# Reading an antibody interface with a UPF0175 family protein

The target is a UPF0175 family protein from Ilyomonas limi, possibly a single domain of it.

Target sequence: MMLVIEDSFITASGYTEQELKLEIAVMLFEKEKLSLRKAAALAGMHWLYFMKELDKREIALHYDESLL

The site spans helices and loops, mixing hydrophobic and charged side chains. The binder is an antibody Fv, numbered sequentially along each chain.

Starting design: VH: QVQLPESGPRLVKPSETLSLTCSVSGEPIINTIYIFTWIRQHPGKGLEWIGNIYKNGRTLYSPSLKTRLTISIDTSKNQFYLRLNSATAADTAVYYCARYSYRIGSRGNIVSASAVWGQGTTVTVSS VL: DIVMTQSPLSLPVTPGEPASISCRSSQSYLDSNGYSSVDWYLQKPGQSPQLLIYLTDNRASGVPDRFSGSGSGTYFTLKISRVEAEDVGVYYCMQLTPDSYTFGQGTKVEIK

A model of the two together, with the target as the first chain:
Amino acid sequence: MMLVIEDSFITASGYTEQELKLEIAVMLFEKEKLSLRKAAALAGMHWLYFMKELDKREIALHYDESLL
Amino acid sequence: QVQLPESGPRLVKPSETLSLTCSVSGEPIINTIYIFTWIRQHPGKGLEWIGNIYKNGRTLYSPSLKTRLTISIDTSKNQFYLRLNSATAADTAVYYCARYSYRIGSRGNIVSASAVWGQGTTVTVSS
Amino acid sequence: DIVMTQSPLSLPVTPGEPASISCRSSQSYLDSNGYSSVDWYLQKPGQSPQLLIYLTDNRASGVPDRFSGSGSGTYFTLKISRVEAEDVGVYYCMQLTPDSYTFGQGTKVEIK
Repeated sequence: MMLVIEDSFITASGYTEQELKLEIAVMLFEKEKLSLRKAAALAGMHWLYFMKELDKREIALHYDESLL
Repeated sequence: QVQLPESGPRLVKPSETLSLTCSVSGEPIINTIYIFTWIRQHPGKGLEWIGNIYKNGRTLYSPSLKTRLTISIDTSKNQFYLRLNSATAADTAVYYCARYSYRIGSRGNIVSASAVWGQGTTVTVSS
Repeated sequence: DIVMTQSPLSLPVTPGEPASISCRSSQSYLDSNGYSSVDWYLQKPGQSPQLLIYLTDNRASGVPDRFSGSGSGTYFTLKISRVEAEDVGVYYCMQLTPDSYTFGQGTKVEIK
């Protein structure tokens, strides 16, 4: 199953497609629905870079090796 | 000073398994993410990433080597290992091990990073 | 299957002058928001590689501030503001993706 969002809504939001995927990944991570590694993969980035993005948003992360 | 000497046979016959050990000296630092890595360099060529392993045993392998590759870790001995099955002359290279260290601040943010590499060991695959 | 292409492959320099090395990915894992995904390494003659820049624009511990990194999307740059004699060697970029790491082919920096 695949989620499809029409371009007109993405354009109206002012996000690029990748920016929207990042926002969704951050939300799912913060709600504890995805692990760090899976949320980063959804956003299309290495989990180290995803940690950098969380830091920019001031989202705390208690790292341990289970998050990978 | 942290050191990462590589060890293992320097000469491997074709079709045999290339096996290396990386010994990590020094004590782990708390609030630090470690990534243990194998990299190789063919004669006169650039660097090629082989794979990573974490303390929990999770691995990530180069797609080109994945079918022949096993990386493992023994945290009680502070060692991690490379096994490359069915060796060929194309596997002749200098093999490096490395440890990436990412220091974590109070919010779980990365505050600094460093890497330590071994000196490298030449492995020749030849009859 | 990511290919990282460095330019130039050979860079003769005069000490005291700036230098710039570029690295281009065949595939972007970041888009127009500027978030970056490469590391930079230096391999001095006869030595193991050393980390210079991580996560595109962060200097690794102990790396002089004359080294800086930048970039986003598919294009990344390492700059040396004033080259010193000890900066000679081969520079590599490496892209980090969720599935693999990929080195560029290297840029040899040498004194002319």

Binder residues are marked heavy or light; all others are the target's. Each mutant is compared with the parent sequence, the best design so far. All structures are predictions, and outcomes are computed from their interfaces rather than measured.

## Light Y29Q and S32H

Q: What do light Y29Q and S32H do in CDR-L1?

A: Predicted binding is about the same. Neither position holds a steady target contact before or after.

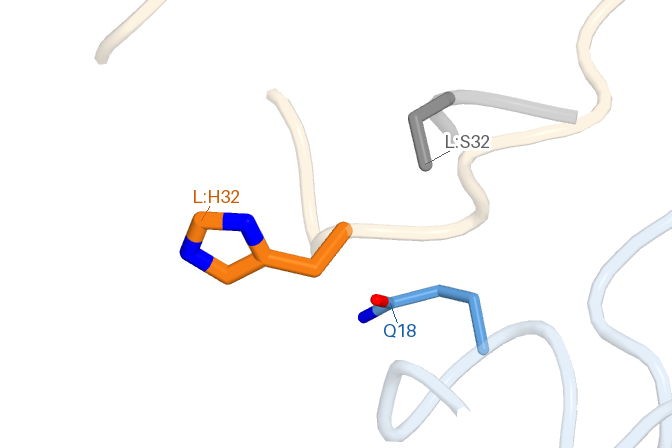
Light S32H near Gln18, with the old side chain gray (overlaid on the new pose), the new one orange and target residues blue. Only one of the repeated predictions is pictured each time, with dashes for its possible hydrogen bonds; the text goes by what most predictions agree on, which may be fewer bonds.

## Heavy I110M and light D57Q

Q: How does heavy I110M fare with light D57Q?

A: The modelled interaction gets much weaker. In the parent sequence, heavy Ile110 rests against Met51 and light Asp57 forms a salt bridge with Lys52. Glutamine lacks that charge, but the mutant's pose is too uncertain to assign blame.

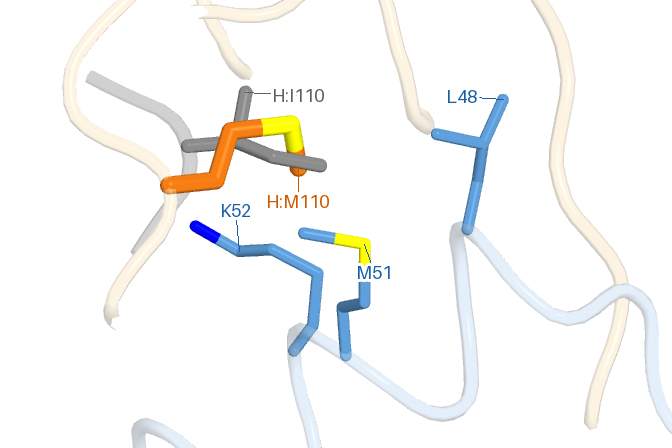
Heavy I110M with Leu48, Met51 and Lys52.

## Heavy Y54F and I110S

Q: What follows from heavy Y54F and I110S?

A: Predicted binding is weaker, with no reliable pose. Phenylalanine lacks the hydroxyl of heavy Tyr54, which hydrogen-bonds to Trp47, and serine offers Met51 little hydrophobic surface. Either could matter.

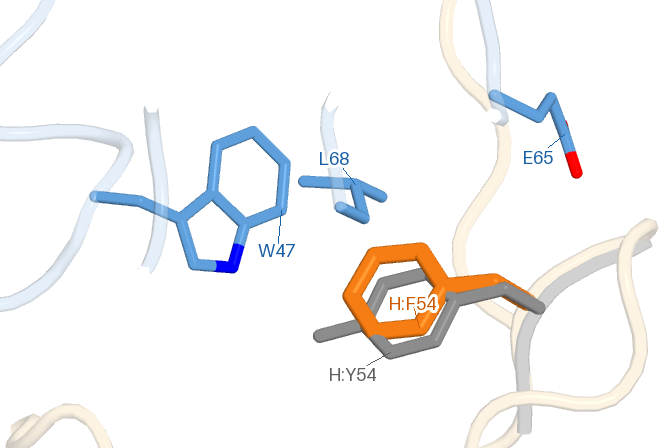
Heavy Y54F, overlaid on the earlier pose, with Trp47, Glu65 and Leu68.

## Heavy N109I and I110F, light Y101H

Q: What happens with heavy N109I, heavy I110F and light Y101H?

A: This mutant is predicted to bind far worse. The original residues meet Asp55, Met51 and His46, respectively. The new arrangement is uncertain, so the effects cannot be separated.

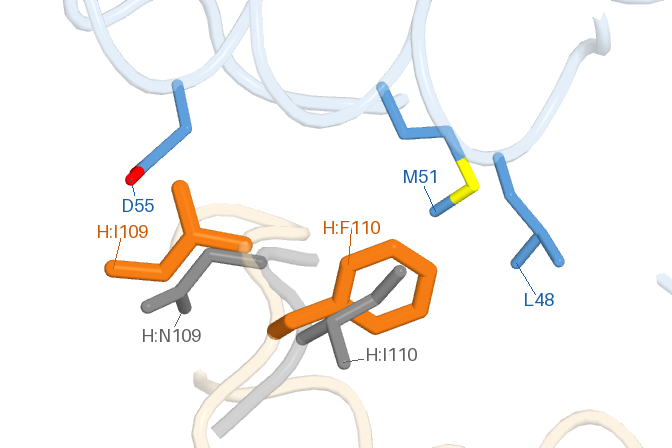
Heavy N109I and I110F with Leu48, Met51 and Asp55.

## Heavy I35V and light L55P

Q: How do heavy I35V and light L55P affect the complex?

A: They are computed to be strongly unfavorable. Heavy Ile35 touches Trp47, while light Leu55 lies against Leu48, Tyr49 and Lys52. Valine is shorter and proline may distort CDR-L2, though no dependable pose confirms either explanation.

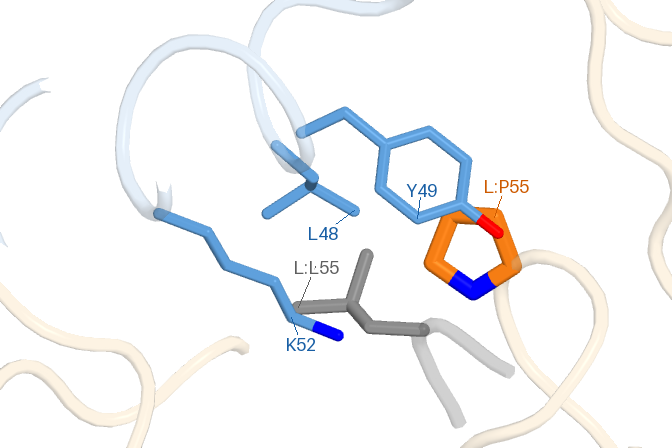
Light L55P with Leu48, Tyr49 and Lys52.

## Light D39E and Y101P

Q: What comes of light D39E and Y101P?

A: The modelled interaction gets weaker and the pose becomes unclear. Light Asp39 has no steady contact to lose, but light Tyr101 both touches and hydrogen-bonds to His46. Proline probably cannot replace that aromatic ring and hydroxyl.

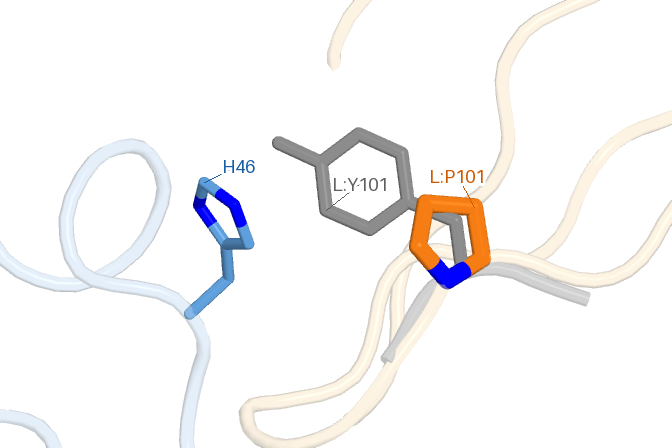
Light Y101P with His46.

## Light Y29Q, L55A and P98S

Q: How do light Y29Q, L55A and P98S perform?

A: Predicted binding is weaker. Light Ala55 keeps the backbone hydrogen bond to Lys52 but loses leucine's packing, and light Ser98 only grazes Met45, where proline sat snugly. Light position 29 stays out of contact. Reduced packing likely outweighs a new hydrogen bond from light Asn58 to Lys52.

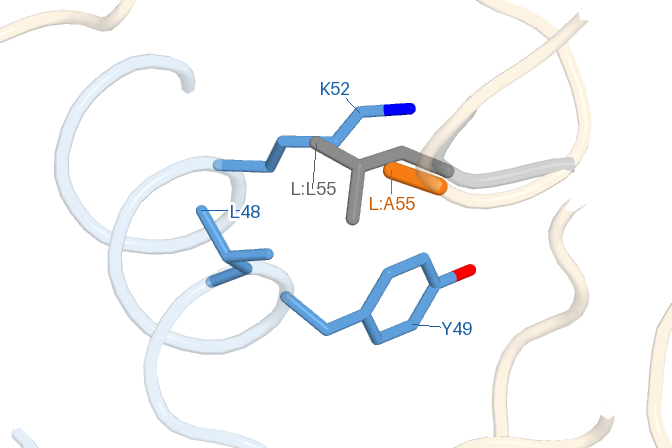
Light L55A with Leu48, Tyr49 and Lys52.

## Light N58D and P98Q

Q: What is the effect of light N58D and P98Q?

A: Predicted binding is stronger, and both edits enter the parent sequence. Light Asn58 only brushes Lys52, whereas aspartate gives that lysine a second salt bridge. Light Gln98 keeps proline's contact with Met45 and adds Gly44. Charge pairing and broader packing may both contribute.

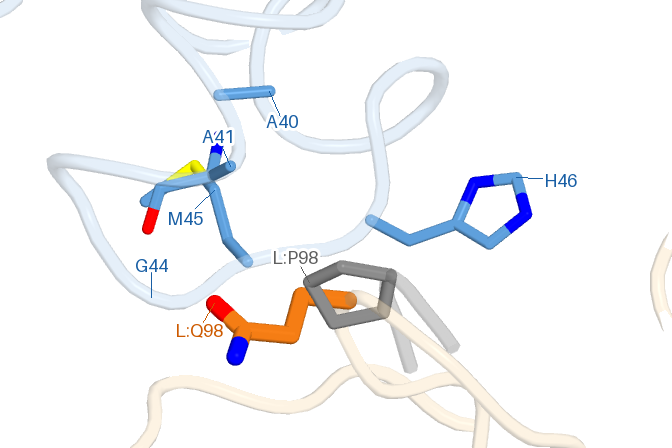
Light P98Q with Ala41, Gly44, Met45 and His46.

## Heavy R107N and light L96F

Q: What do heavy R107N and light L96F change?

A: The mutant is predicted to bind worse. Heavy Asn107 retains the backbone hydrogen bond with Leu61 but loses arginine's salt bridge to Asp55, a plausible cause. Light Phe96 meets His46 as leucine does. Elsewhere, light-chain packing against Tyr49 and Gly44 lapses, while a hydrogen bond to Gln18 appears.

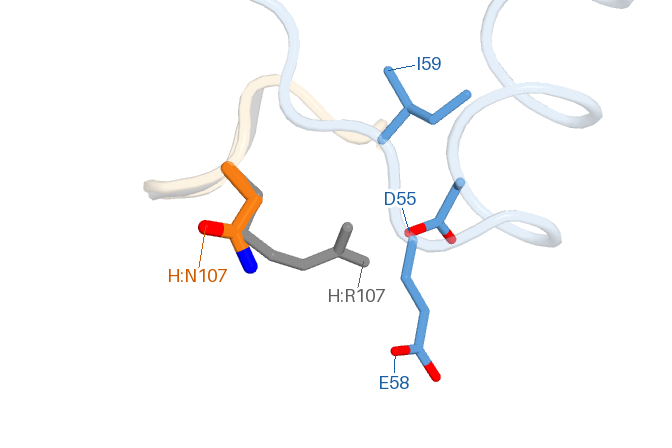
Heavy R107N with Asp55, Glu58 and Ile59.

## Heavy Y102I and light T97P

Q: Where do heavy Y102I and light T97P lead?

A: The pair is computed to be unfavorable. Heavy position 102 still contacts Leu48, and light position 97 still skims His46, so the contacts do not explain the decline.

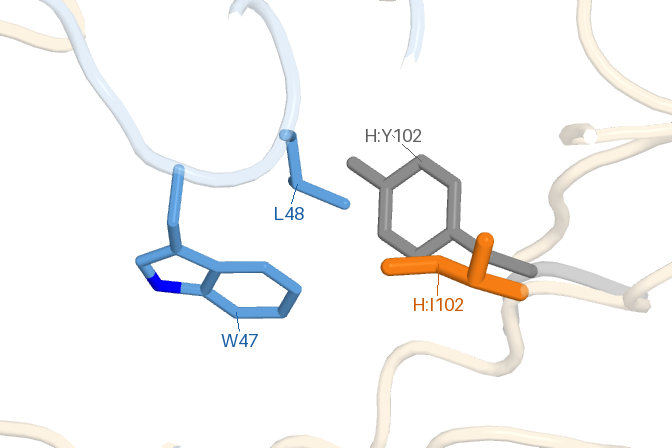
Heavy Y102I with Trp47 and Leu48.

## Heavy I29N, I104L and S114K

Q: How do heavy I29N, I104L and S114K fare?

A: The modelled interaction gets stronger, and all three are carried forward. Heavy Leu104 settles against Tyr63, which isoleucine hardly reaches, and heavy Arg107 gains contact with Ala60. The other edited positions make no steady contact. Leucine's different branching may fit better, though that edit is not isolated.

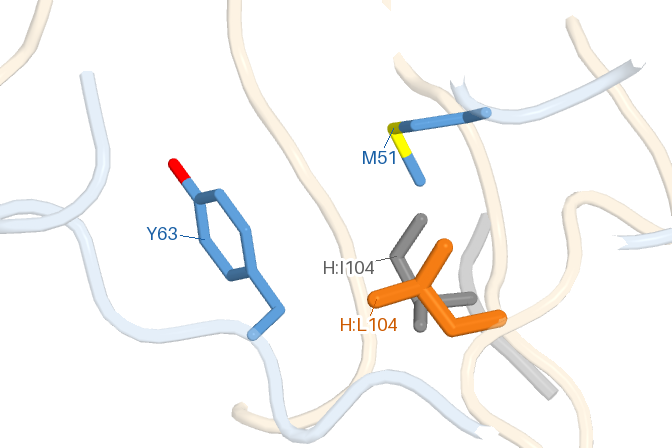
Heavy I104L with Met51 and Tyr63.

## Heavy Y54G, light L30Y and D57K

Q: What results from heavy Y54G with light L30Y and D57K?

A: Predicted binding is weaker. Heavy Gly54 gives up Trp47 and Leu68, and light Lys57 replaces the salt bridge to Lys52 with a like charge. Light Tyr35 also loses hydrogen bonds to the Gln18 and Glu19 backbone. New packing of light Tyr30 against Gly44 and Met45 apparently cannot compensate.

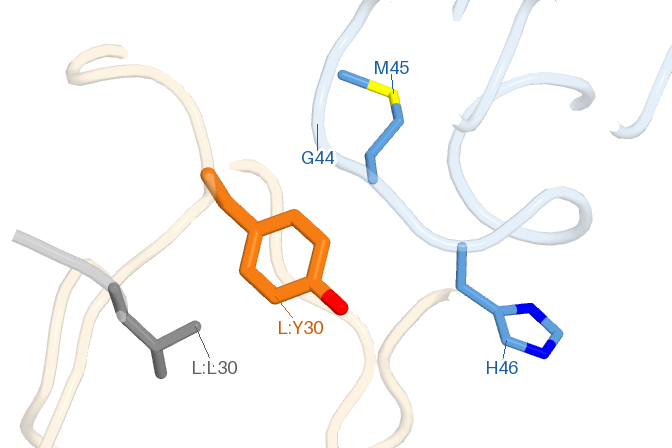
Light L30Y with Gly44, Met45 and His46, with the old binder overlaid.

## Heavy G108E and N109G, light Y101F

Q: What happens with heavy G108E, heavy N109G and light Y101F?

A: Predicted binding is far weaker. Heavy Glu108 brings negative charge near Asp55, and heavy Gly109 trades packing against that aspartate for a backbone hydrogen bond. Light Phe101 still touches His46 but loses its hydrogen bond. Repulsion, altered loop shape or the missing hydroxyl could each contribute.

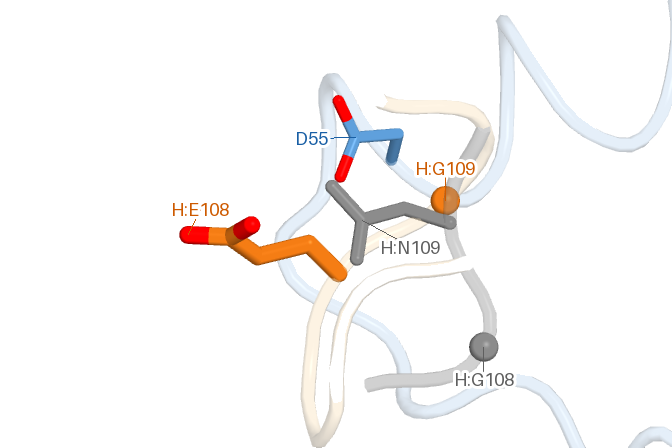
Heavy G108E and N109G with Asp55, with the old binder overlaid.

## Light S32G and G34R

Q: What do light S32G and G34R do?

A: The modelled interaction is essentially unchanged. Light position 32 loses a backbone hydrogen bond to Gln18, and light position 34 loses faint contacts with Gln18 and Gly44. These seem to contribute little.

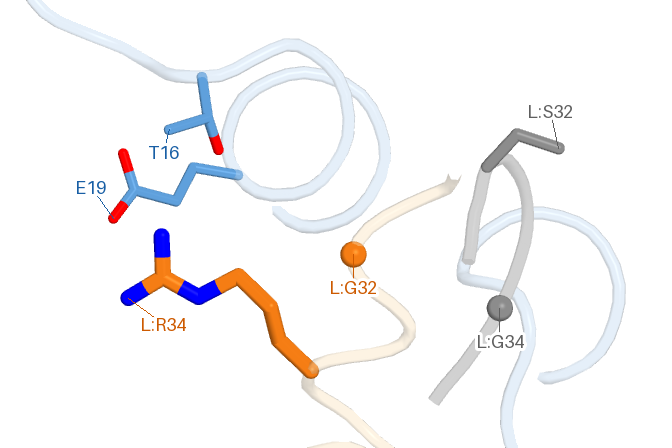
Light S32G and G34R with Thr16 and Glu19, with the old binder overlaid.

## Heavy K55R and light S32G

Q: How does heavy K55R fare with light S32G?

A: The mutant is predicted to bind about equally well. Heavy Arg55 keeps lysine's contact with Glu65 and adds a salt bridge, while light Gly32 loses Gln18. The changes may offset each other, or both may be minor.

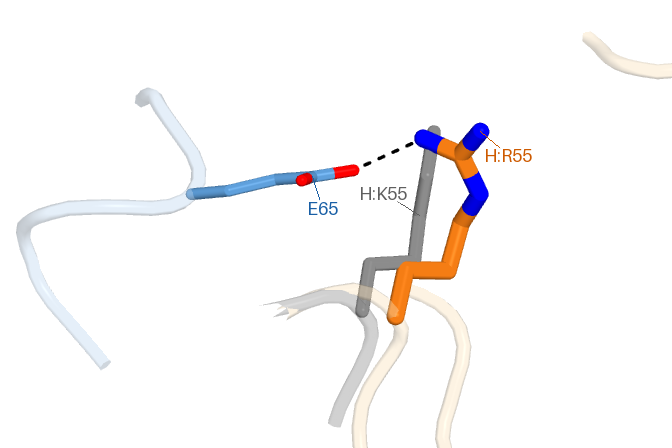
Heavy K55R with Glu65.

## Heavy I30T and L60N

Q: What follows from heavy I30T and L60N?

A: These edits are computed to be favorable and join the parent sequence. Neither position steadily touches the target before or after, but heavy Tyr54 regains its hydrogen bond to Trp47, absent in the preceding parent sequence. The benefit may be indirect, through loop positioning.

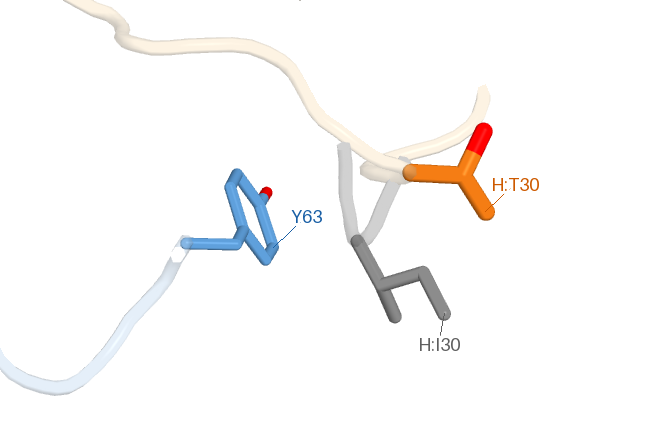
Heavy I30T with Tyr63.

## Heavy Y54E and N56I

Q: What is the effect of heavy Y54E and N56I?

A: Predicted binding holds roughly level. Heavy Glu54 exchanges tyrosine's contacts with Trp47 and Leu68 for a salt bridge to Arg37. Heavy Ile56 rests against Glu65, whereas asparagine only brushes Leu68. The new contacts seem to balance the losses.

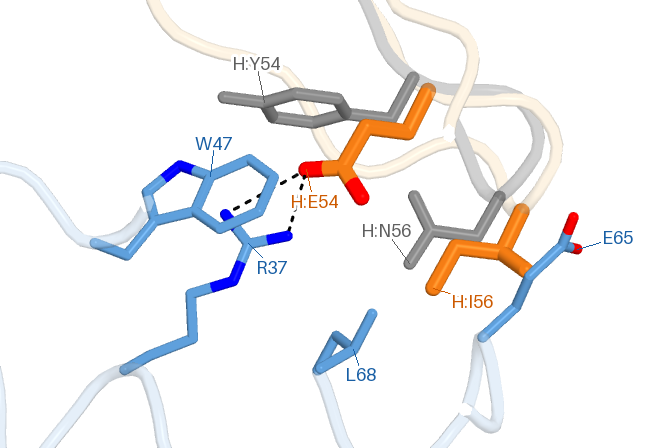
Heavy Y54E and N56I with Arg37, Trp47, Glu65 and Leu68.

## Heavy L104Y and light N33L

Q: How do heavy L104Y and light N33L perform?

A: The modelled interaction gets much weaker. Heavy Tyr104 still meets Tyr63, and light Leu33 swaps several glancing contacts for packing against Glu17. However, heavy Ile35 loses Trp47 and heavy Arg107 loses Glu58, suggesting that the edits shift the wider fit.

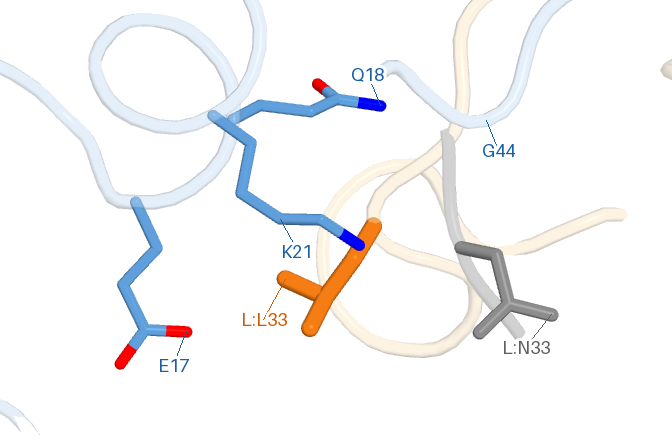
Light N33L with Glu17, Gln18, Lys21 and Gly44.

## What the target wants

The best design carries heavy I29N, I30T, L60N, I104L and S114K, plus light N58D and P98Q. It is predicted to bind far better than the start, with moderate confidence in the modelled interface.

Final design: VH: QVQLPESGPRLVKPSETLSLTCSVSGEPNTNTIYIFTWIRQHPGKGLEWIGNIYKNGRTNYSPSLKTRLTISIDTSKNQFYLRLNSATAADTAVYYCARYSYRLGSRGNIVSAKAVWGQGTTVTVSS VL: DIVMTQSPLSLPVTPGEPASISCRSSQSYLDSNGYSSVDWYLQKPGQSPQLLIYLTDDRASGVPDRFSGSGSGTYFTLKISRVEAEDVGVYYCMQLTQDSYTFGQGTKVEIK

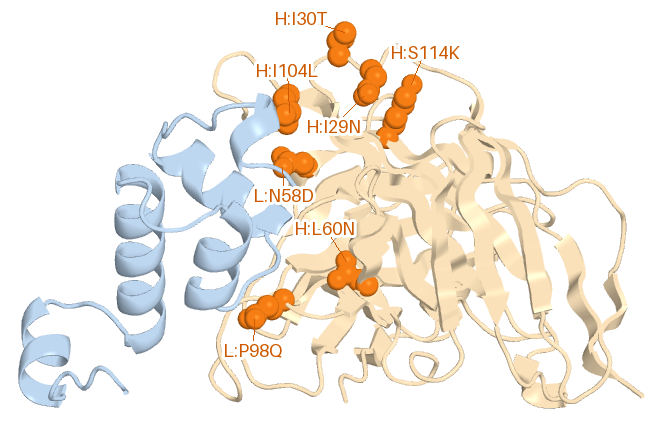
The final complex, with the target pale blue, the binder pale orange and changed side chains as orange spheres.

The predictions favor hydrophobic cover for Trp47, Leu48, Tyr49 and Met51, supplied by heavy Ile33, Ile35, Tyr102 and Ile110 and light Tyr35 and Leu55. Heavy Leu104 extends this to Tyr63, and light Gln98 covers Gly44 and Met45.

They also favor complementary polar groups: acids at light 57 and 58 for Lys52, arginine at heavy 107 for Asp55, and tyrosine at light 101 for His46. Heavy 54 accepts tyrosine against Trp47 or, alongside heavy N56I, glutamate facing Arg37.

Because edits come in groups, individual preferences remain inferences. The predictions discourage shrinking light Leu55, replacing heavy Ile110 or light Tyr101, and removing opposite charges or adding like ones beside Lys52 and Asp55.